Q: Which surface does this nanobody cover on its target, a cold-shock DNA-binding domain protein from Brevibacterium?

Target: MPVGRVKWFDQEKGFGFVTSDEGDMFLHQTALPDGVKVAPGTRLEFDVVDGRRGKQVLKARLIDAVKRNRDPKKTADMIDDVITLLEDTSAGLRQGRFPDPVFSNKVAEVLRHIADDLEG

Starting nanobody: EVQLVESGGGLVQTGGSLRLSCTASGSISSLEGMGWYRQVPGTQYELVAGITSGRSTYYEDSVKGRFTISRDNAKNTLYLQMNSLKPEDTGMYYCAGYDELIGEPSWGQGTQVTVSS

Predicted complex (target, then binder):
């Protein structure tokens, strides 16, 4: 199964391009599952057919290793941890203090992971 | 099926300009998107620039600011203006267009661009 990434996608026209080890290909919204939205960098797995200048996309599916390996208990544990961190951060902010950059970056990273896990 | 014919390639010095044209045997207004691809022999096709029927455009990072894609539906022609050419731009350039109703792209025969140092 070919794998690649979205280079560009025009949401209004439902048309764009993907890149892969097989070269760059047209991507039309009819090749995507209903309701799926893509952005530059989105990873896709393709069903392809041989065309005149190589393969073209017939059907594509999202690849999201975070979504594939989601464990609700692990996600809940991360949420519990970040609640504690945010409580401490909030207390400091009310005193007029931002956290140091190392701590701030760690909190931001955990929040982004939680957001990825919660998105369907 | 729309047939596509490229023209405007040739030999040019580094820093020079070329304008590629792609003329269609039928209307290009039915094509959801069109693009210019290039290939150096032994490599994969690289999309250089693309344009939708709504005139939204895409450019590969290596050509952004130097190349301009445009389409003229009245003349059934797609253009690629290439400025500040570099030896790395050397390759065979292909025009391609995608028609959703057909479900596969139409490709031209290609036009050679050679940039000498």
């Amino acid at each position: 199964m070919p794998v690649g990434r979205v280079k560009w996608f025009d949401q209004e026209k439902g048309f764009g391009f993907v890149t892969s080890d097989e070269g760059d290909m047209f991507l039309h919204q009819t090749a995507l599952p209903d309701g799926v939205k893509v952005a530059p960098g989105t990873r896709l797995e393709f069903d392809v057919v041989d065309g005149r200048r190589g393969k073209q996309v017939l059907k594509a599916r999202l690849i999201d290793a975070v979504k594939r390996n989601r464990d609700p208990k692990k996600t809940a544990d991360m949420i519990d941890d970040v609640i504690t961190l945010l409580e401490d951060t909030s207390a400091g902010l009310r005193q007029g203090r931002f956290p140091d950059p190392v701590f701030s970056n760690k909190v931001a990273e955990v929040l982004r992971h939680i957001a990825d896990d919660l998105e369907g | 099926e729309v047939q596509l014919v490229e023209s405007g390639g040739g030999l040019v010095q580094t820093g020079g300009s070329l304008r590629l044209s792609c003329t269609a045997s039928g209307s290009i207004s039915s094509l959801e998107g069109m693009g210019w691809y290039r290939q150096v022999p032994g490599t994969q096709y690289e999309l250089v620039a693309g344009i939708t029927s709504g005139r939204s455009t895409y450019y590969e990072d290596s050509v952004k600011g130097r190349f301009t894609i445009s389409r003229d539906n009245a003349k059934n022609t797609l253009y690629l203006q290439m400025n500040s050419l570099k030896p790395e731009d050397t390759g065979m350039y292909y025009c391609a267009g995608y028609d959703e109703l057909i479900g596969e792209p139409s490709w031209g025969q290609g036009t050679q661009v050679t940039v000498s140092s």

A: It covers a sheet displaying W8, F15, F17, F26 and H28, bordered by charged residues. The nanobody's CDR2 lies near target W8 and its CDR3 over F26, while its framework meets D24 and R53. Numbering is sequential along each chain, not an antibody scheme. All structures and binding changes here are computed predictions, not observations.

Q: What does the first step, G54R, S56T and P105L in the binder, do?

A: Predicted binding is far weaker, with no reliable pose. Originally S56 rests on target W8, and P105 on target F26 and Q56. Larger side chains may crowd these spots, but no single mutation can be blamed.

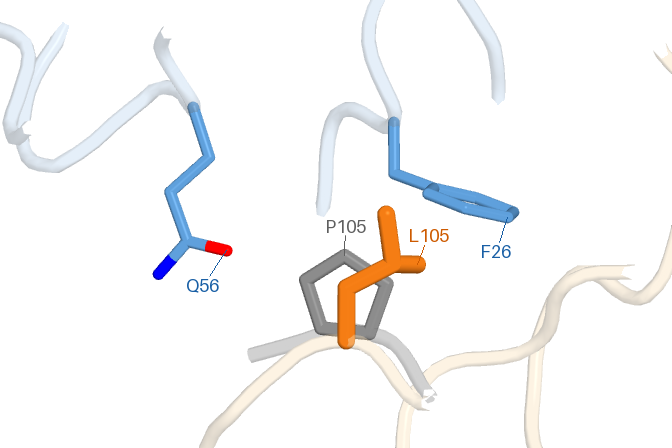
P105L overlaid on the earlier pose near target F26 and Q56, with the old side chain gray, the new orange and target residues blue. The close-ups each come from a single predicted structure, whose polar contacts are dashed; only those that persist from model to model count as bonds in the text.

Q: And E32R, G54M and G97V?

A: Predicted affinity decreases sharply. The original residues only graze the target, and the variant cannot be placed confidently, so contacts leave the cause open.

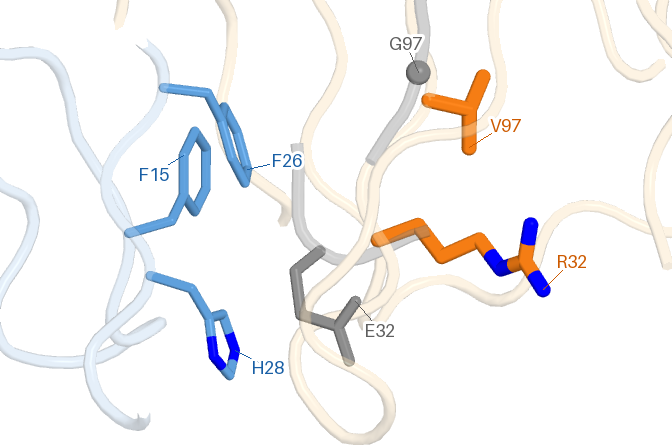
E32R and G97V near target F15, F26 and H28.

Q: What about G33V alone?

A: It is disfavored by the calculation, so the starting design stays. G33 just reaches target F15 and F26, and valine leaves the pose uncertain. There may be little room for a side chain here.

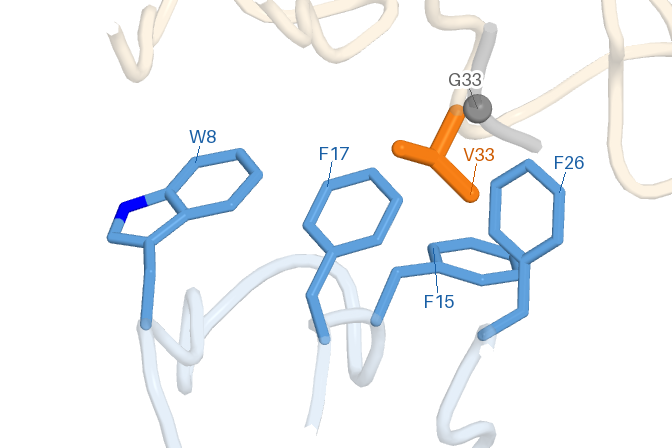
G33V among target W8, F15, F17 and F26.

Q: How do E32V, G54S and P105S fare?

A: Predicted affinity is higher, making this the best design so far. V32 packs against target K13 and F15, where a nonpolar group plausibly suits the ring better than glutamate. S54 hydrogen-bonds to target D10 and leans on K13, which also gains a hydrogen bond from binder S53. S105 keeps the packing on target F26 but not Q56. The three mutations' contributions cannot be separated.

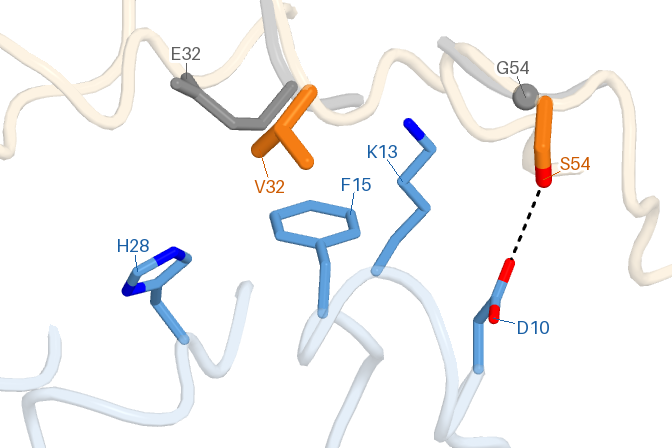
E32V and G54S with target D10, K13, F15 and H28.

Q: Building on that, what does T52S do?

A: It is expected to enhance affinity and is carried forward. Serine, one methyl smaller, keeps threonine's packing on target W8 and D10 and its hydrogen bond to D10. Target K13 loses its contacts with binder positions 52 and 53, while binder Y37 gains target F17. The smaller residue may let the surfaces settle together.

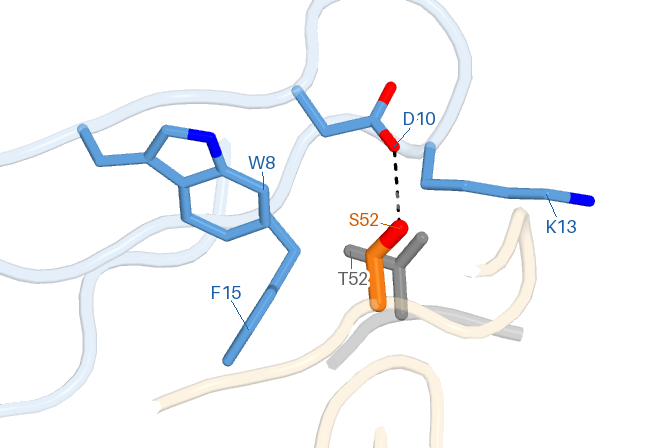
T52S beside target W8, D10 and K13.

Q: And G103V?

A: Predicted affinity is about unchanged, so glycine stays. Both residues hydrogen-bond to target Q56 through the backbone, which needs no particular side chain.

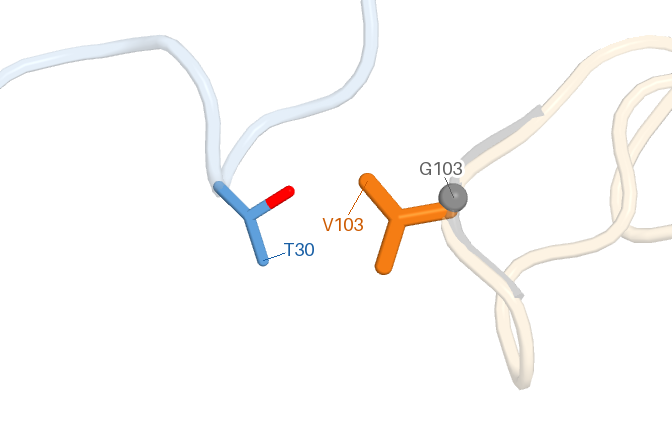
G103V near target T30.

Q: What comes of G33E, S52V and G97A?

A: The calculation strongly disfavors them and finds no dependable pose. Valine lacks the hydroxyl that S52 offers target D10, and glutamate would put a charge beside target F15 and F26. Either could matter.

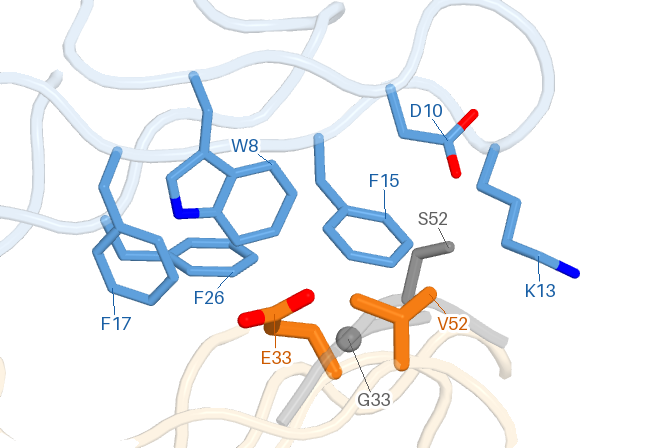
S52V and G33E near target W8, D10, F15 and F26.

Q: How about G50L, S56Y and G103L?

A: Predicted binding is much weaker, and the placement is unclear. All three add bulk, near target F17, W8 and Q56 respectively, so crowding is a reasonable guess.

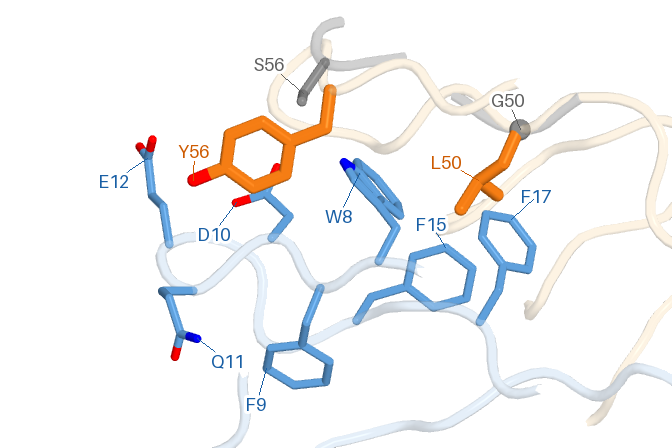
S56Y and G50L overlaid on the earlier pose near target W8 and F17.

Q: And the step with G33T, S53A and Y98A?

A: It is expected to reduce affinity greatly, and no convincing complex emerges. Alanine removes most of the side chain that covers target F15, F26 and H28, while threonine at 33 may pose the same problem as valine.

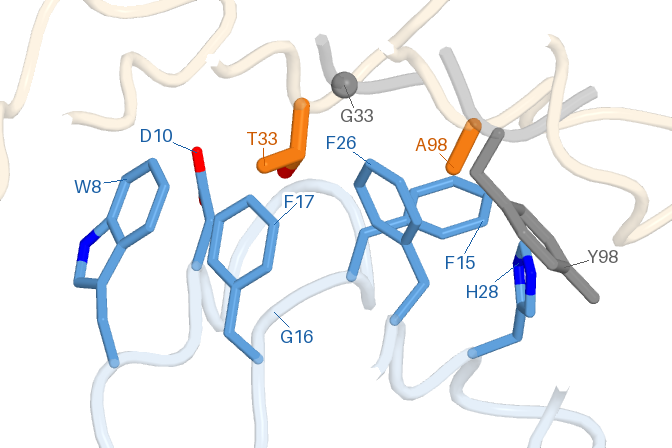
Y98A and G33T with target F15, F17, F26 and H28.

Q: What do S52M, Y98M and E104S give?

A: Far lower predicted affinity, without a trustworthy pose. Methionine cannot replace serine's hydroxyl at target D10, and its flexible chain may cover the target's rings less well than Y98. E104 only brushes target Q56 beforehand.

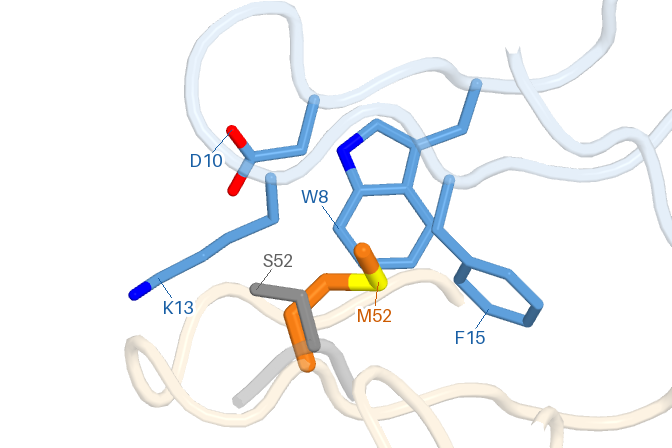
S52M beside target W8, D10 and K13.

Q: What about V32D, M34T and S52T?

A: Predicted affinity decreases steeply, and the binding mode is unresolved. Earlier designs accommodate T52, so suspicion falls more on the other two. Aspartate puts a charge where V32 meets target F15, and M34, hardly in contact, may support the nanobody's fold.

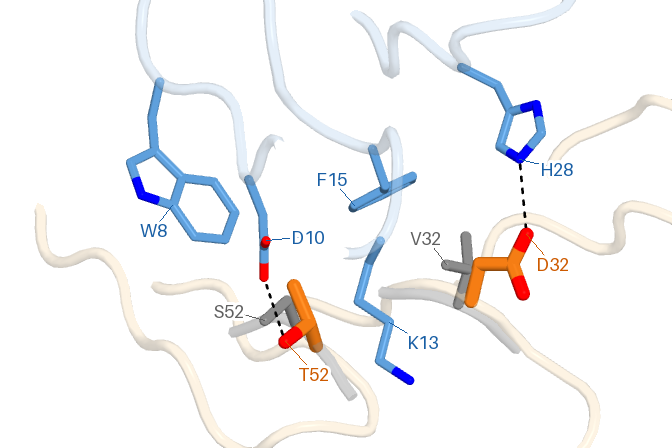
S52T and V32D near target D10, K13 and F15.

Q: And A96I, Y98S and G103N?

A: Predicted binding is far weaker, with no settled pose. A96 already touches target F26, so isoleucine may not fit, and serine at 98 would give up much of the packing on the target's rings.

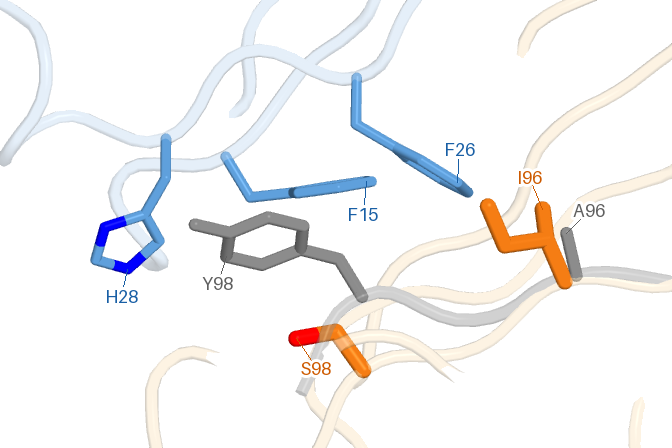
Y98S and A96I overlaid on the earlier pose near target F15, F26 and H28.

Q: How do L31F, Y98L and I102T fare?

A: Predicted binding is stronger, and all three join the best design so far. L98 covers target F15, F26 and H28 as tyrosine does, so a ring seems unnecessary. Positions 31 and 102 have no consistent target contact before or after. Binder Y37 gains a hydrogen bond to the backbone of target F26, and binder S53 one to K13. S52 shifts its packing from target D10 to F15, and S54 loses its contacts. Which mutation helps is unclear.

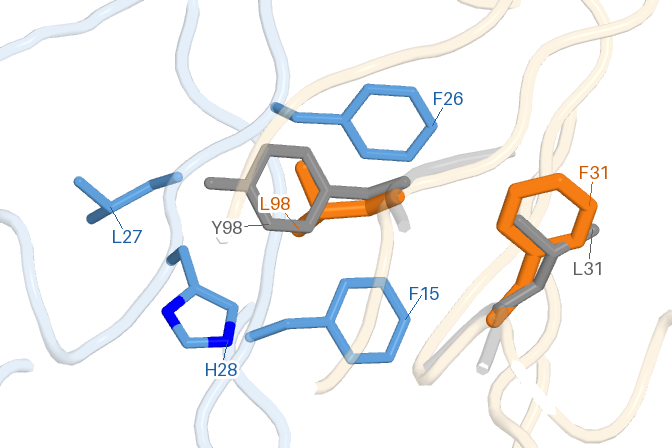
Y98L and L31F with target F15, F26 and H28.

Q: What follows from I51A, S52E and S105Y?

A: Much lower predicted affinity, with an uncertain pose. Glutamate at 52 would face the like charge of target D10, and tyrosine at 105 may crowd target F26.

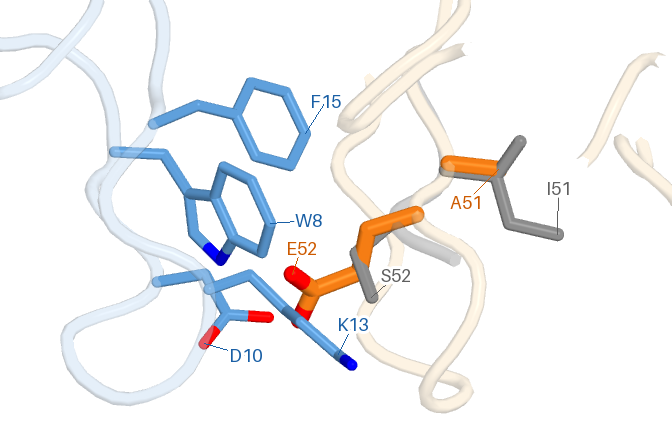
S52E and I51A overlaid on the earlier pose near target D10 and F15.

Q: What does G103V do in the present background?

A: Predicted affinity increases, and the mutation is kept. Glycine here only skims target H28 and Q56, whereas valine packs against H28. S52 again packs on target D10 instead of F15, and S54 regains target D10 and K13, while the recent hydrogen bonds from binder Y37 and S53 disappear. Since this mutation is neutral earlier, the intervening changes probably reposition the loop.

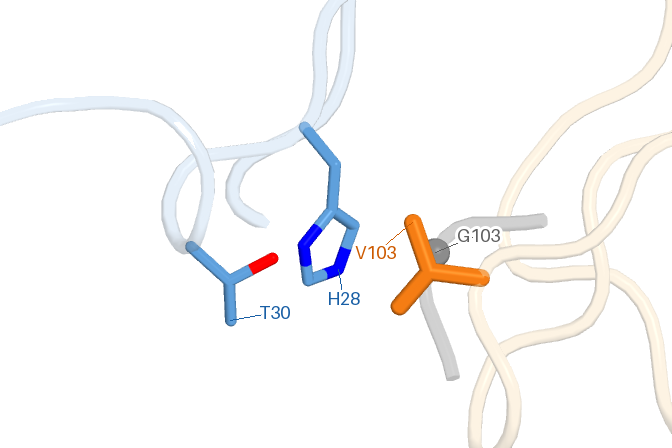
G103V near target H28 and T30.

Q: And V32W?

A: It is strongly disfavored by the calculation. Tryptophan keeps target F15 but trades K13 for H28, and binder V103 loses its hold on that histidine. The large ring seems to displace a useful neighbor.

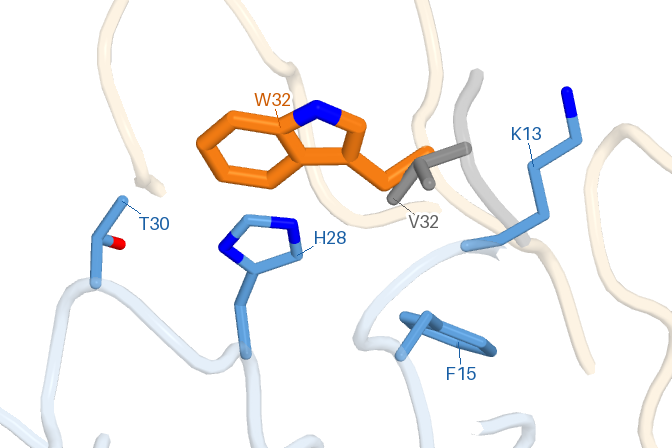
V32W with target K13, F15 and H28.

Q: Which design is best overall?

A: The one carrying L31F, E32V, T52S, G54S, Y98L, I102T, G103V and P105S. Its predicted binding is far stronger than the starting design's, and its interface is modelled with confidence.

Final nanobody: EVQLVESGGGLVQTGGSLRLSCTASGSISSFVGMGWYRQVPGTQYELVAGISSSRSTYYEDSVKGRFTISRDNAKNTLYLQMNSLKPEDTGMYYCAGLDELTVESSWGQGTQVTVSS

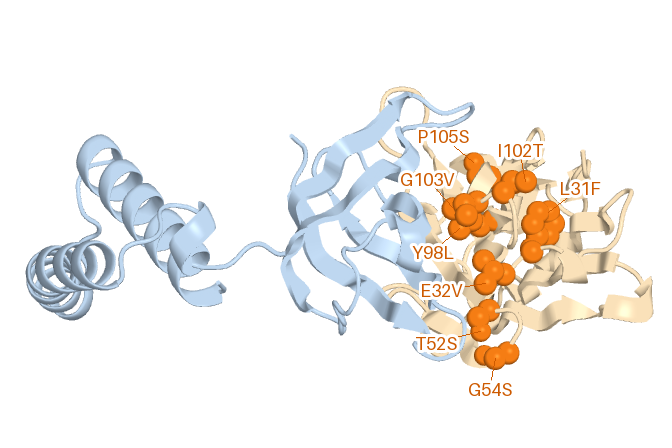
The final complex, with the target pale blue, the binder pale orange and mutated side chains as orange spheres.

Q: What does this target want from a binder?

A: The predictions favor medium-sized nonpolar side chains on its exposed rings: binder V32 on target F15, L98 across F15, F26 and H28, and, given the surrounding mutations, V103 on H28. At the polar edge they favor small hydroxyl residues, with binder S52 and S54 both hydrogen-bonding to target D10. Small binder residues also sit against the rings, A96 and S105 on target F26 and S56 on W8.

The framework supplies much of the remaining interface, though no step tests it. Binder Y37 and L47 cover target F17 and D24, Y45 pairs backbones with target D24, Y58 and E60 engage target K7, and Y94 and W107 pack against target R53.

The calculation disfavors valine at binder position 33 and tryptophan at 32. With less certainty, because those mutations come in groups, it also argues against bulky or acidic residues at 52, very small ones at 98, and added bulk at 50, 56, 96, 97 or 105.